# Designing a minibinder for a Bacillaceae DUF4830 protein

How does a small protein grip a surface that is both oily and charged? This site, on a DUF4830 domain-containing protein from Bacillaceae, mixes hydrophobic side chains with many glutamates. Covering hydrophobic groups is generally favorable, but stripping water from a carboxylate is costly.

Target sequence: MRRLIIGWSLVLILLGSCSSPEISEEHLRYLNDNGWTVSRVLEKEPFSLPDNEELLNELREQGLNPDELVKQETLYIQVVLLKERCEGKLKGVIYSNQDNDIVGAQIVIEAVSPGVSKLVDTTTYMSRCKVLIKRD

Starting binder, 71 residues: NSEKDKLKKFKVYYKYKVEDDNGNSIIKLGHIVVELPEKDYKIIRALVLEELKKKYKKVEIIYLYIKEIKN

Co-folded model of the target and the binder:
């Protein structure tokens, strides 16, 4: 046991950069690879997929695939606050399974319709956000 | 302007966390339709939370989003 704890001493230097304990490295890399920077980790909890058809259709409109989600043994939602902004605070939402594999992801902005969309890279998202706000 | 022209319908989708007495929790998705003169996030959030607290002892809204329903 103490030899495993010694390995933690080396990790302490890395924890000075400070986001690892609450989000897996794989999920953080996924967000970073799409140009998103995590400001704060908010939630990670099991997710109950609804059986209501209207709710399932809403998830489809938001870029998820409920037919694949229902096949998973367990679903989790990881919610993070992002540093990047469009009219308001943005949240990243990662759906993962029992093996920690990503099975869906979304960007959420609560103040702007439609408010939730499939996660895409930062450049693509910001161009769409500005177009919706700038005209009409 | 009539008063009817001032009311709008909103479909509200919300994710909420329910916690049991053992500290285990789960996130669920819900929806509701409300009628208000304007989109008012604070009022809508309070209405959703009030409805959730009728069913659950420990509950919180994680986030919600609002879509206006047009004719």
């Amino acid at each position: 046991m103490r030899r495993l704890i010694i390995g933690w001493s080396l990790v302490l230097i890395l924890l000075g950069s400070c986001s690892s304990p609450e989000i897996s490295e794989e999920h953080l890399r996924y967000l970073n690879d799409n140009g998103w920077t995590v400001s704060r980790v908010l939630e990670k909890e099991p997710f109950s997929l609804p059986d209501n058809e209207e709710l399932l259709n809403e998830l489809r409109e938001q870029g998820l695939n409920p037919d694949e989600l229902v096949k998973q043994e367990t679903l989790y939602i990881q919610v993070v606050l992002l540093k990047e902004r469009c009219e308001g605070k943005l949240k990243g939402v990662i759906y993962s399974n029992q093996d920690n594999d990503i099975v869906g992801a979304q960007i959420v902005i609560e103040a702007v319709s439609p408010g939730v969309s499939k996660l895409v890279d930062t450049t693509t998202y910001m161009s769409r956000c500005k177009v919706l706000i700038k005209r009409d | 302007n009539s008063e009817k022209d001032k009311l709008k319908k909103f479909k509200v989708y919300y994710k909420y966390k329910v916690e049991d007495d053992n500290g285990n929790s789960i996130i669920k998705l819900g929806h509701i339709v409300v009628e208000l003169p304007e989109k008012d996030y604070k009022i809508i959030r309070a209405l959703v939370l009030e409805e959730l607290k009728k069913k659950y002892k420990k509950v919180e809204i994680i986030y919600l989003y609002i879509k206006e329903i047009k004719n």

All structures and binding effects here are computed, not measured, and may be mistaken. Each design edits the parent sequence, meaning the best one so far.

## K17Y and I62E

Q: What follows from K17Y in the binder's first strand and I62E in its third?

A: The design is predicted to bind far worse. In the parent sequence, Lys17 forms salt bridges with target Glu43 and Glu45, and Ile62 rests against Glu43. The variant cannot be placed reliably, but removing a positive charge and adding a negative one beside these glutamates plausibly hurts.

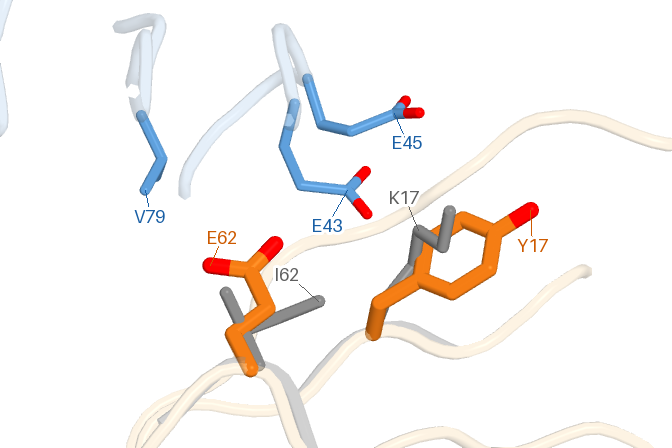
I62E and K17Y overlaid on the parent's pose near target Glu43, Glu45 and Val79, with old side chains gray, new ones orange and target residues blue. Dashes in these pictures mark polar contacts in a single prediction; the text follows the consensus of the predictions, so the two can differ.

## K11W, L29W, Y41H and L64Y

Q: How does the binder fare with K11W, L29W, Y41H and L64Y?

A: It is a much poorer predicted binder, with no dependable bound structure. The edits replace Lys11, which pairs with target Glu54; Leu29, which lies against target Leu55 and Leu59; Tyr41, which hydrogen-bonds to target Glu110; and Leu64, which grazes it. Added bulk may spoil the fit, though no single edit can be blamed.

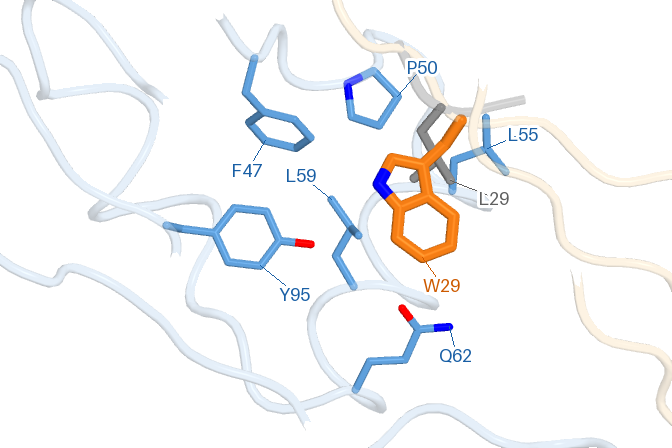
L29W among target Phe47, Pro50, Leu55 and Leu59.

## K11Y and K39E

Q: What do K11Y in the first strand and K39E in a loop do?

A: They are predicted to weaken binding. Binder Tyr11 touches target Glu54 but cannot replace lysine's salt bridge, while position 39 stays peripheral. Both edits make the binder less positive, which may suit this acidic target poorly.

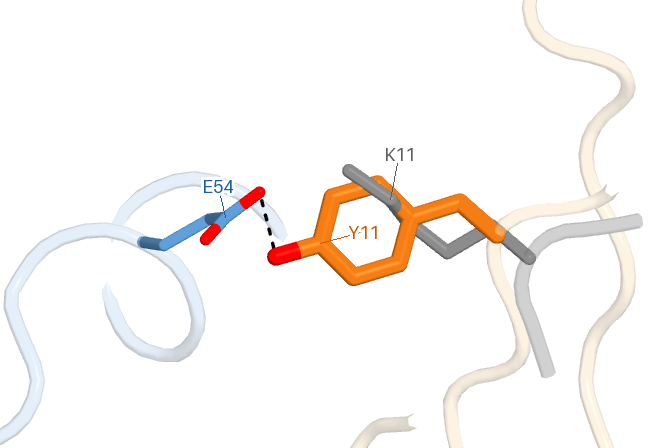
K11Y beside target Glu54.

## I26L and H31F

Q: What is the effect of I26L and H31F in the second strand?

A: Predicted binding is about the same, and the parent sequence stays. Binder Leu26 keeps isoleucine's contacts with target Pro46 and Ser48 and adds Phe47, which binder Lys15 leaves. Phe31 covers target Glu54 and Leu55 as histidine does.

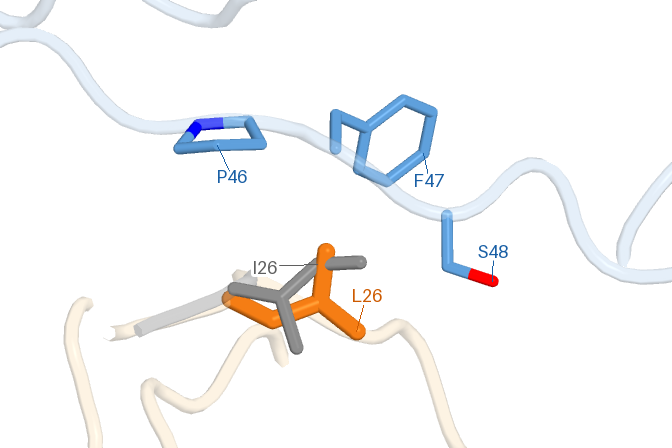
I26L with target Pro46, Phe47 and Ser48.

## E60G and I66V

Q: What happens with E60G and I66V in the third strand?

A: The pair is predicted to strengthen binding and is carried forward. Gly60 removes a binder carboxylate near target Glu43, probably easing repulsion. Val66 makes a backbone hydrogen bond to target Ser113, which isoleucine only brushes. Either edit could be responsible.

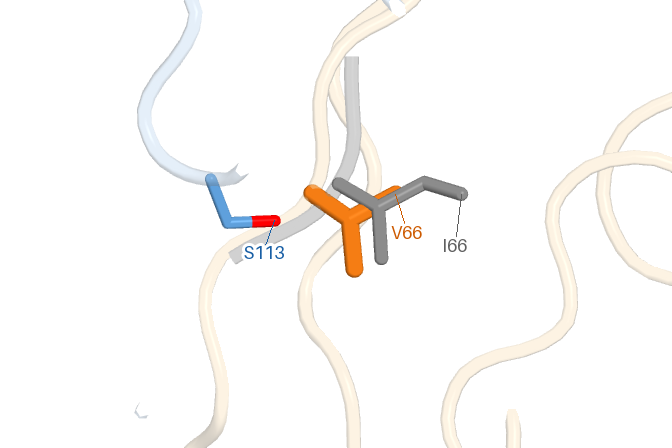
I66V beside target Ser113.

## K17R, S25A, L64Q and K67R

Q: How do K17R, S25A, L64Q and K67R compare with the new parent sequence?

A: This design is predicted to bind worse. Binder Arg17 keeps the salt bridge to target Glu45 but loses Glu43, whereas Arg67 preserves those to target Glu58 and Glu61. Ala25 settles against Glu45, Gln64 remains marginal, and binder Tyr65 leaves Glu58. The lost contacts may contribute, but the cause is not isolated.

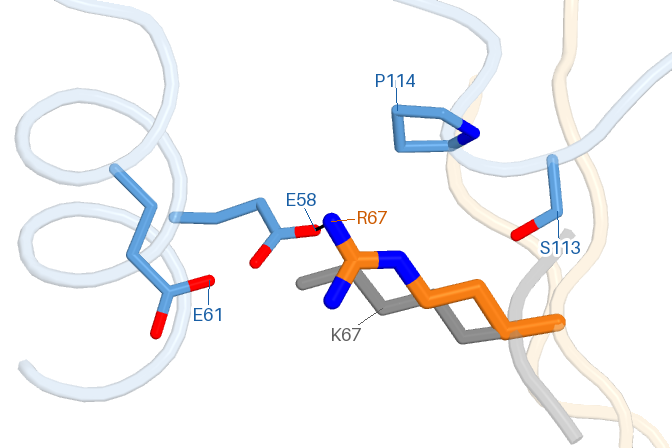
K67R near target Glu58 and Glu61.

## K17R and I26T

Q: What if K17R comes with I26T instead?

A: The result is a poorer predicted binder. Arg17 again bridges only to target Glu45. Thr26 trades isoleucine's packing against target Pro46 and Ser48 for a hydrogen bond to the Pro46 backbone, and binder Lys15 and Leu29 both lose target Phe47. The polar contact may not repay the lost packing.

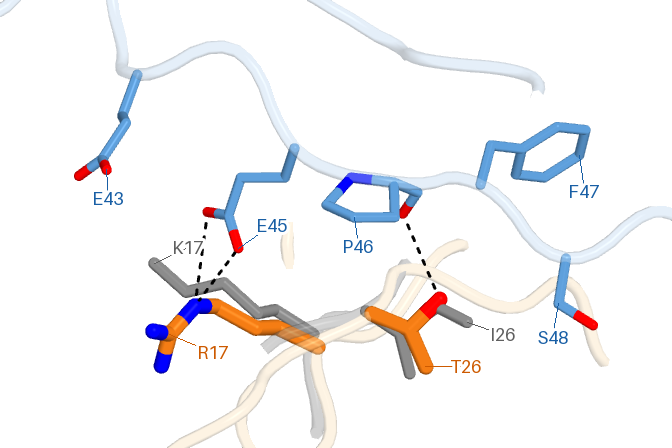
I26T and K17R with target Glu43, Glu45, Pro46, Phe47 and Ser48.

## K39R and K67G

Q: Where do K39R and K67G leave the design?

A: They are predicted to weaken binding. Binder Arg39 only skims the target, like the lysine before it. Gly67 gives up the salt bridges to Glu58 and Glu61 on the target's helix, which seems the likelier cause. Glycine also tends to loosen a strand.

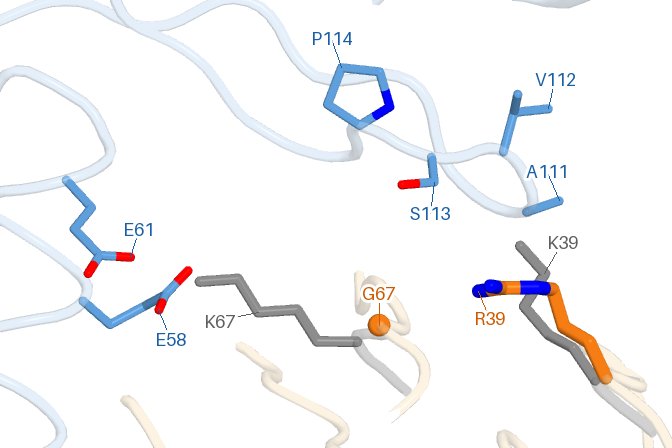
K67G and K39R with target Glu58, Glu61, Ala111 and Ser113.

## Y63N and K70E

Q: What comes of Y63N and K70E?

A: Predicted binding is essentially unchanged, and neither edit is kept. Binder Tyr63 contacts target Val93, Val108 and Glu110, while the smaller Asn63 retains only Val108. Gains elsewhere, including a hydrogen bond from binder Lys15 to target Gln106, may compensate. Position 70 makes no lasting contact with either charge.

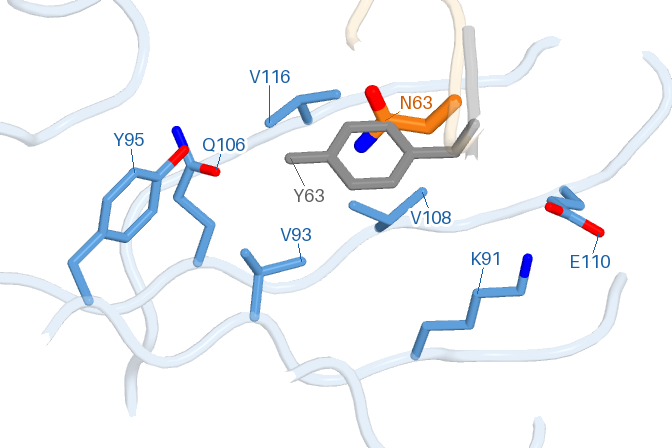
Y63N facing target Val93, Gln106, Val108 and Glu110.

## K17R and K67L

Q: How does K17R fare alongside K67L?

A: The design is predicted to bind far worse. Binder Leu67 reaches target Pro114 but cannot pair with Glu58 or Glu61, and Arg17 again misses target Glu43. Binder Ile62 also loses its backbone hydrogen bond to target Lys91. A hydrophobic contact appears a poor exchange for Lys67's salt bridges.

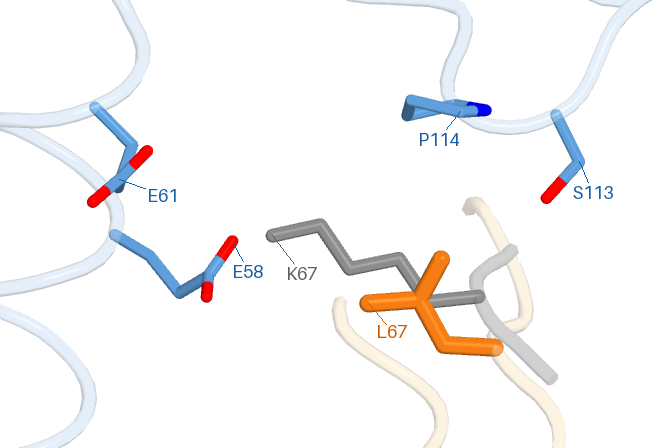
K67L near target Glu58, Glu61 and Pro114.

## H31S and Y41L

Q: What do H31S in the second strand and Y41L in the helix do?

A: They give a better predicted binder, which becomes the parent sequence. Ser31 hydrogen-bonds to target Glu54, replacing histidine's packing against Glu54 and Leu55. Leu41 hardly reaches target Glu110 and Ala111, where tyrosine rests. A small hydroxyl may suit the carboxylate, but the contacts do not fully explain the gain.

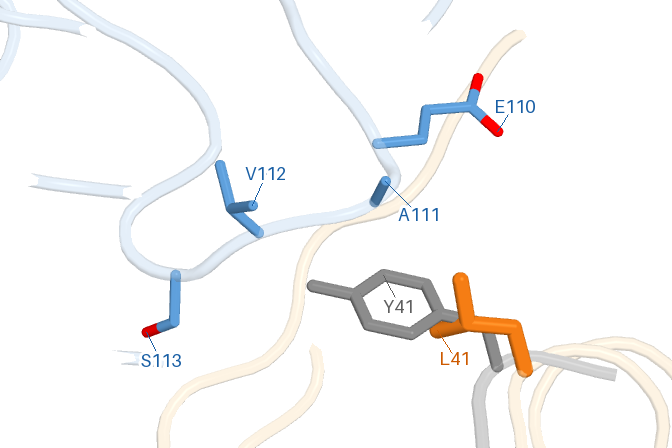
Y41L beside target Glu110, Ala111, Val112 and Ser113.

## R45Q and I62Q

Q: What is the outcome of R45Q and I62Q?

A: These edits are predicted to weaken binding. Binder Arg45 lightly touches target Glu110 and Ile62 leans on target Glu43, but neither glutamine holds a contact. Binder Lys17 also loses its bridge to Glu43. Reduced packing and positive charge could both matter.

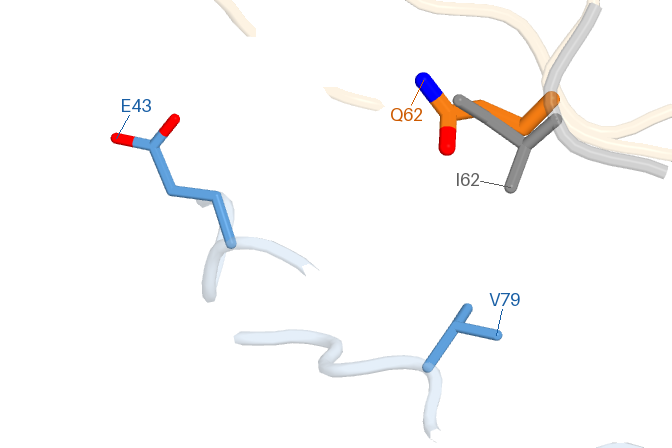
I62Q near target Glu43 and Val79.

## I27P and Y63F

Q: How does the design respond to I27P and Y63F?

A: It is a far poorer predicted binder, and its placement is uncertain. In the parent sequence, Ile27 lies against target Glu45, Phe47 and Ile77, and its backbone hydrogen-bonds to those of Pro46 and Ser48. Proline lacks an amide hydrogen and probably disrupts this pairing. Y63F, facing target Val93 and Val108, is chemically milder but not separately tested.

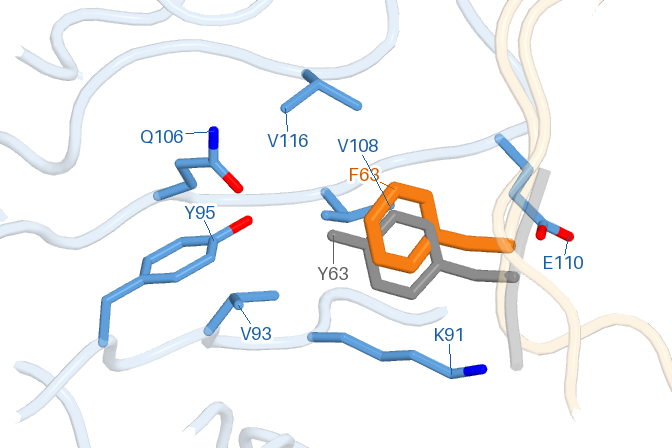
Y63F facing target Val93, Val108 and Glu110.

## K15M, K17H, I27Y and L29A

Q: What results from K15M, K17H, I27Y and L29A across the first two strands?

A: The design is predicted to bind better, and all four edits are carried forward. Binder Tyr27 preserves isoleucine's backbone pairing and packing while also reaching target Val79. Met15 lies against target Phe47 and Tyr95, giving up lysine's hydrogen bond to Tyr95 and its contact with Ile77. Ala29 touches target Pro50 instead of Leu55 and Leu59.

His17 loses the bridges to target Glu43 and Glu45, so these are dispensable in this combination. Elsewhere, binder Lys39 and Leu41 engage the target loop around Ser113. Better hydrophobic matching may explain the gain, but credit belongs to the group.

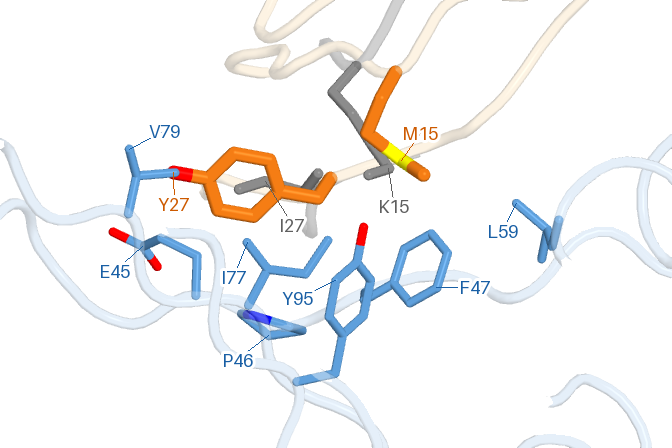
I27Y and K15M with target Phe47, Ile77, Val79 and Tyr95.

## K28F and Y65T

Q: What happens with K28F and Y65T?

A: They are predicted to weaken binding greatly, leaving no trustworthy bound arrangement. Binder Lys28 is peripheral, but Tyr65 hydrogen-bonds to target Glu61 and spreads over Gln62, Pro114 and Val116. Threonine is probably too short to span them, although K28F may contribute.

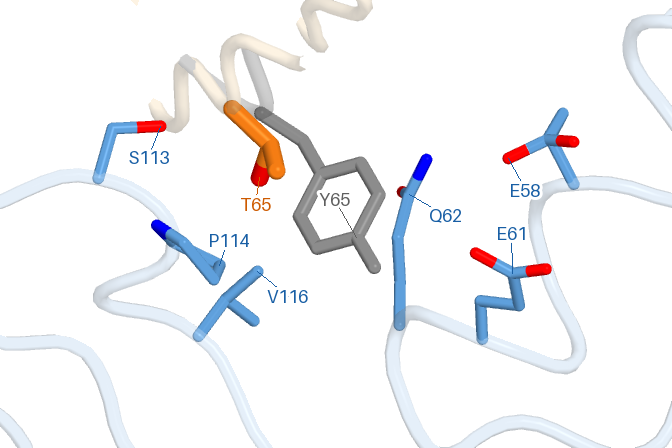
Y65T overlaid on the parent's pose near target Glu61, Gln62, Pro114 and Val116.

## Y13F, M15E, S25K and I26K

Q: How do Y13F, M15E, S25K and I26K fare together?

A: The design is predicted to bind much worse, and its contacts cannot be assigned. Phe13 lacks the hydroxyl that bonds to target Glu54, and Glu15 puts a carboxylate where methionine meets target Phe47 and Tyr95. The lysines replace residues lying along target Glu45, Pro46 and Ser48. Burying a negative charge is one plausible penalty among several.

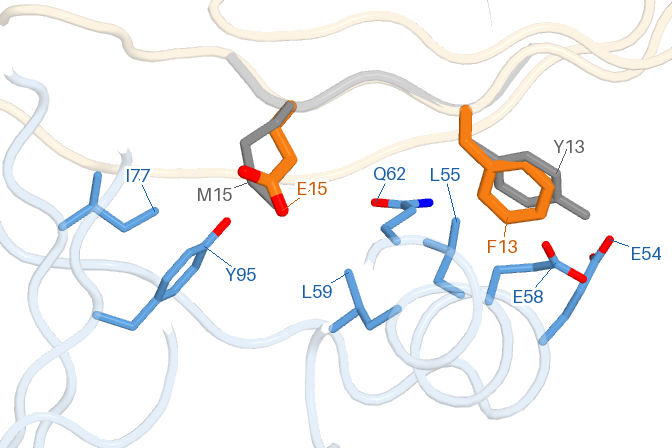
Y13F and M15E overlaid on the parent's pose near target Glu54, Leu55, Glu58 and Tyr95.

## M15Y and A29H

Q: What is the effect of M15Y and A29H?

A: This is a far poorer predicted binder, with no reliable placement. Rings replace the flexible Met15, beside target Phe47 and Tyr95, and the small Ala29, beside target Pro50. Crowding is a reasonable inference, consistent with the earlier design containing L29W.

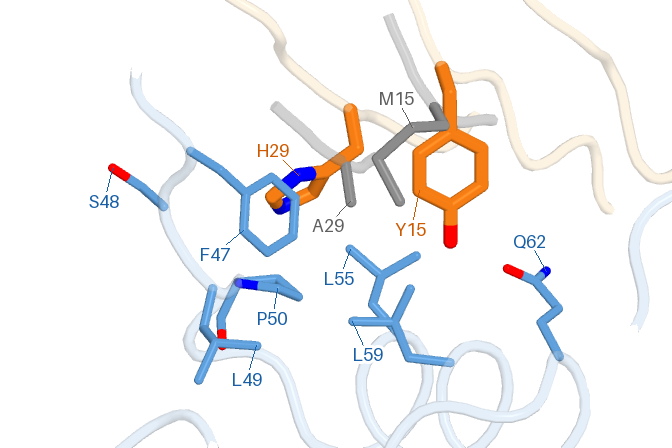
M15Y and A29H near target Phe47, Pro50, Leu55 and Leu59.

## What the target wants

The best design overall carries K15M, K17H, I27Y, L29A, H31S, Y41L, E60G and I66V. It is predicted to bind far better than the start, and its interface is modelled with confidence.

Final sequence: NSEKDKLKKFKVYYMYHVEDDNGNSIYKAGSIVVELPEKDLKIIRALVLEELKKKYKKVGIIYLYVKEIKN

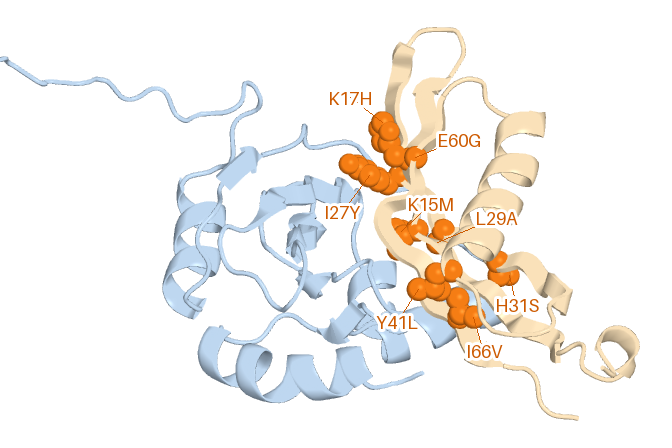
The final complex, with the target pale blue, the binder pale orange and side chains that differ from the start as orange spheres.

Because every design combines edits, preferences at single positions remain inferences. The predictions favor hydrophobic packing around target Phe47, supplied by a flexible methionine at binder position 15, isoleucine or leucine at 26, and tyrosine at 27, with a small residue at 29. Backbone hydrogen bonds hold binder position 27 to target Pro46 and Ser48, position 62 to Lys91, and positions 64 and 66 to Ser113.

Along the target's acidic helix, they favor binder lysines at 11 and 67 for salt bridges, and tyrosines at 13 and 65 that both pack and hydrogen-bond. They argue against proline at 27, rings at 29, a short side chain at 65, loss of the positive charge at 67, and acidic residues at 15, 60 or 62.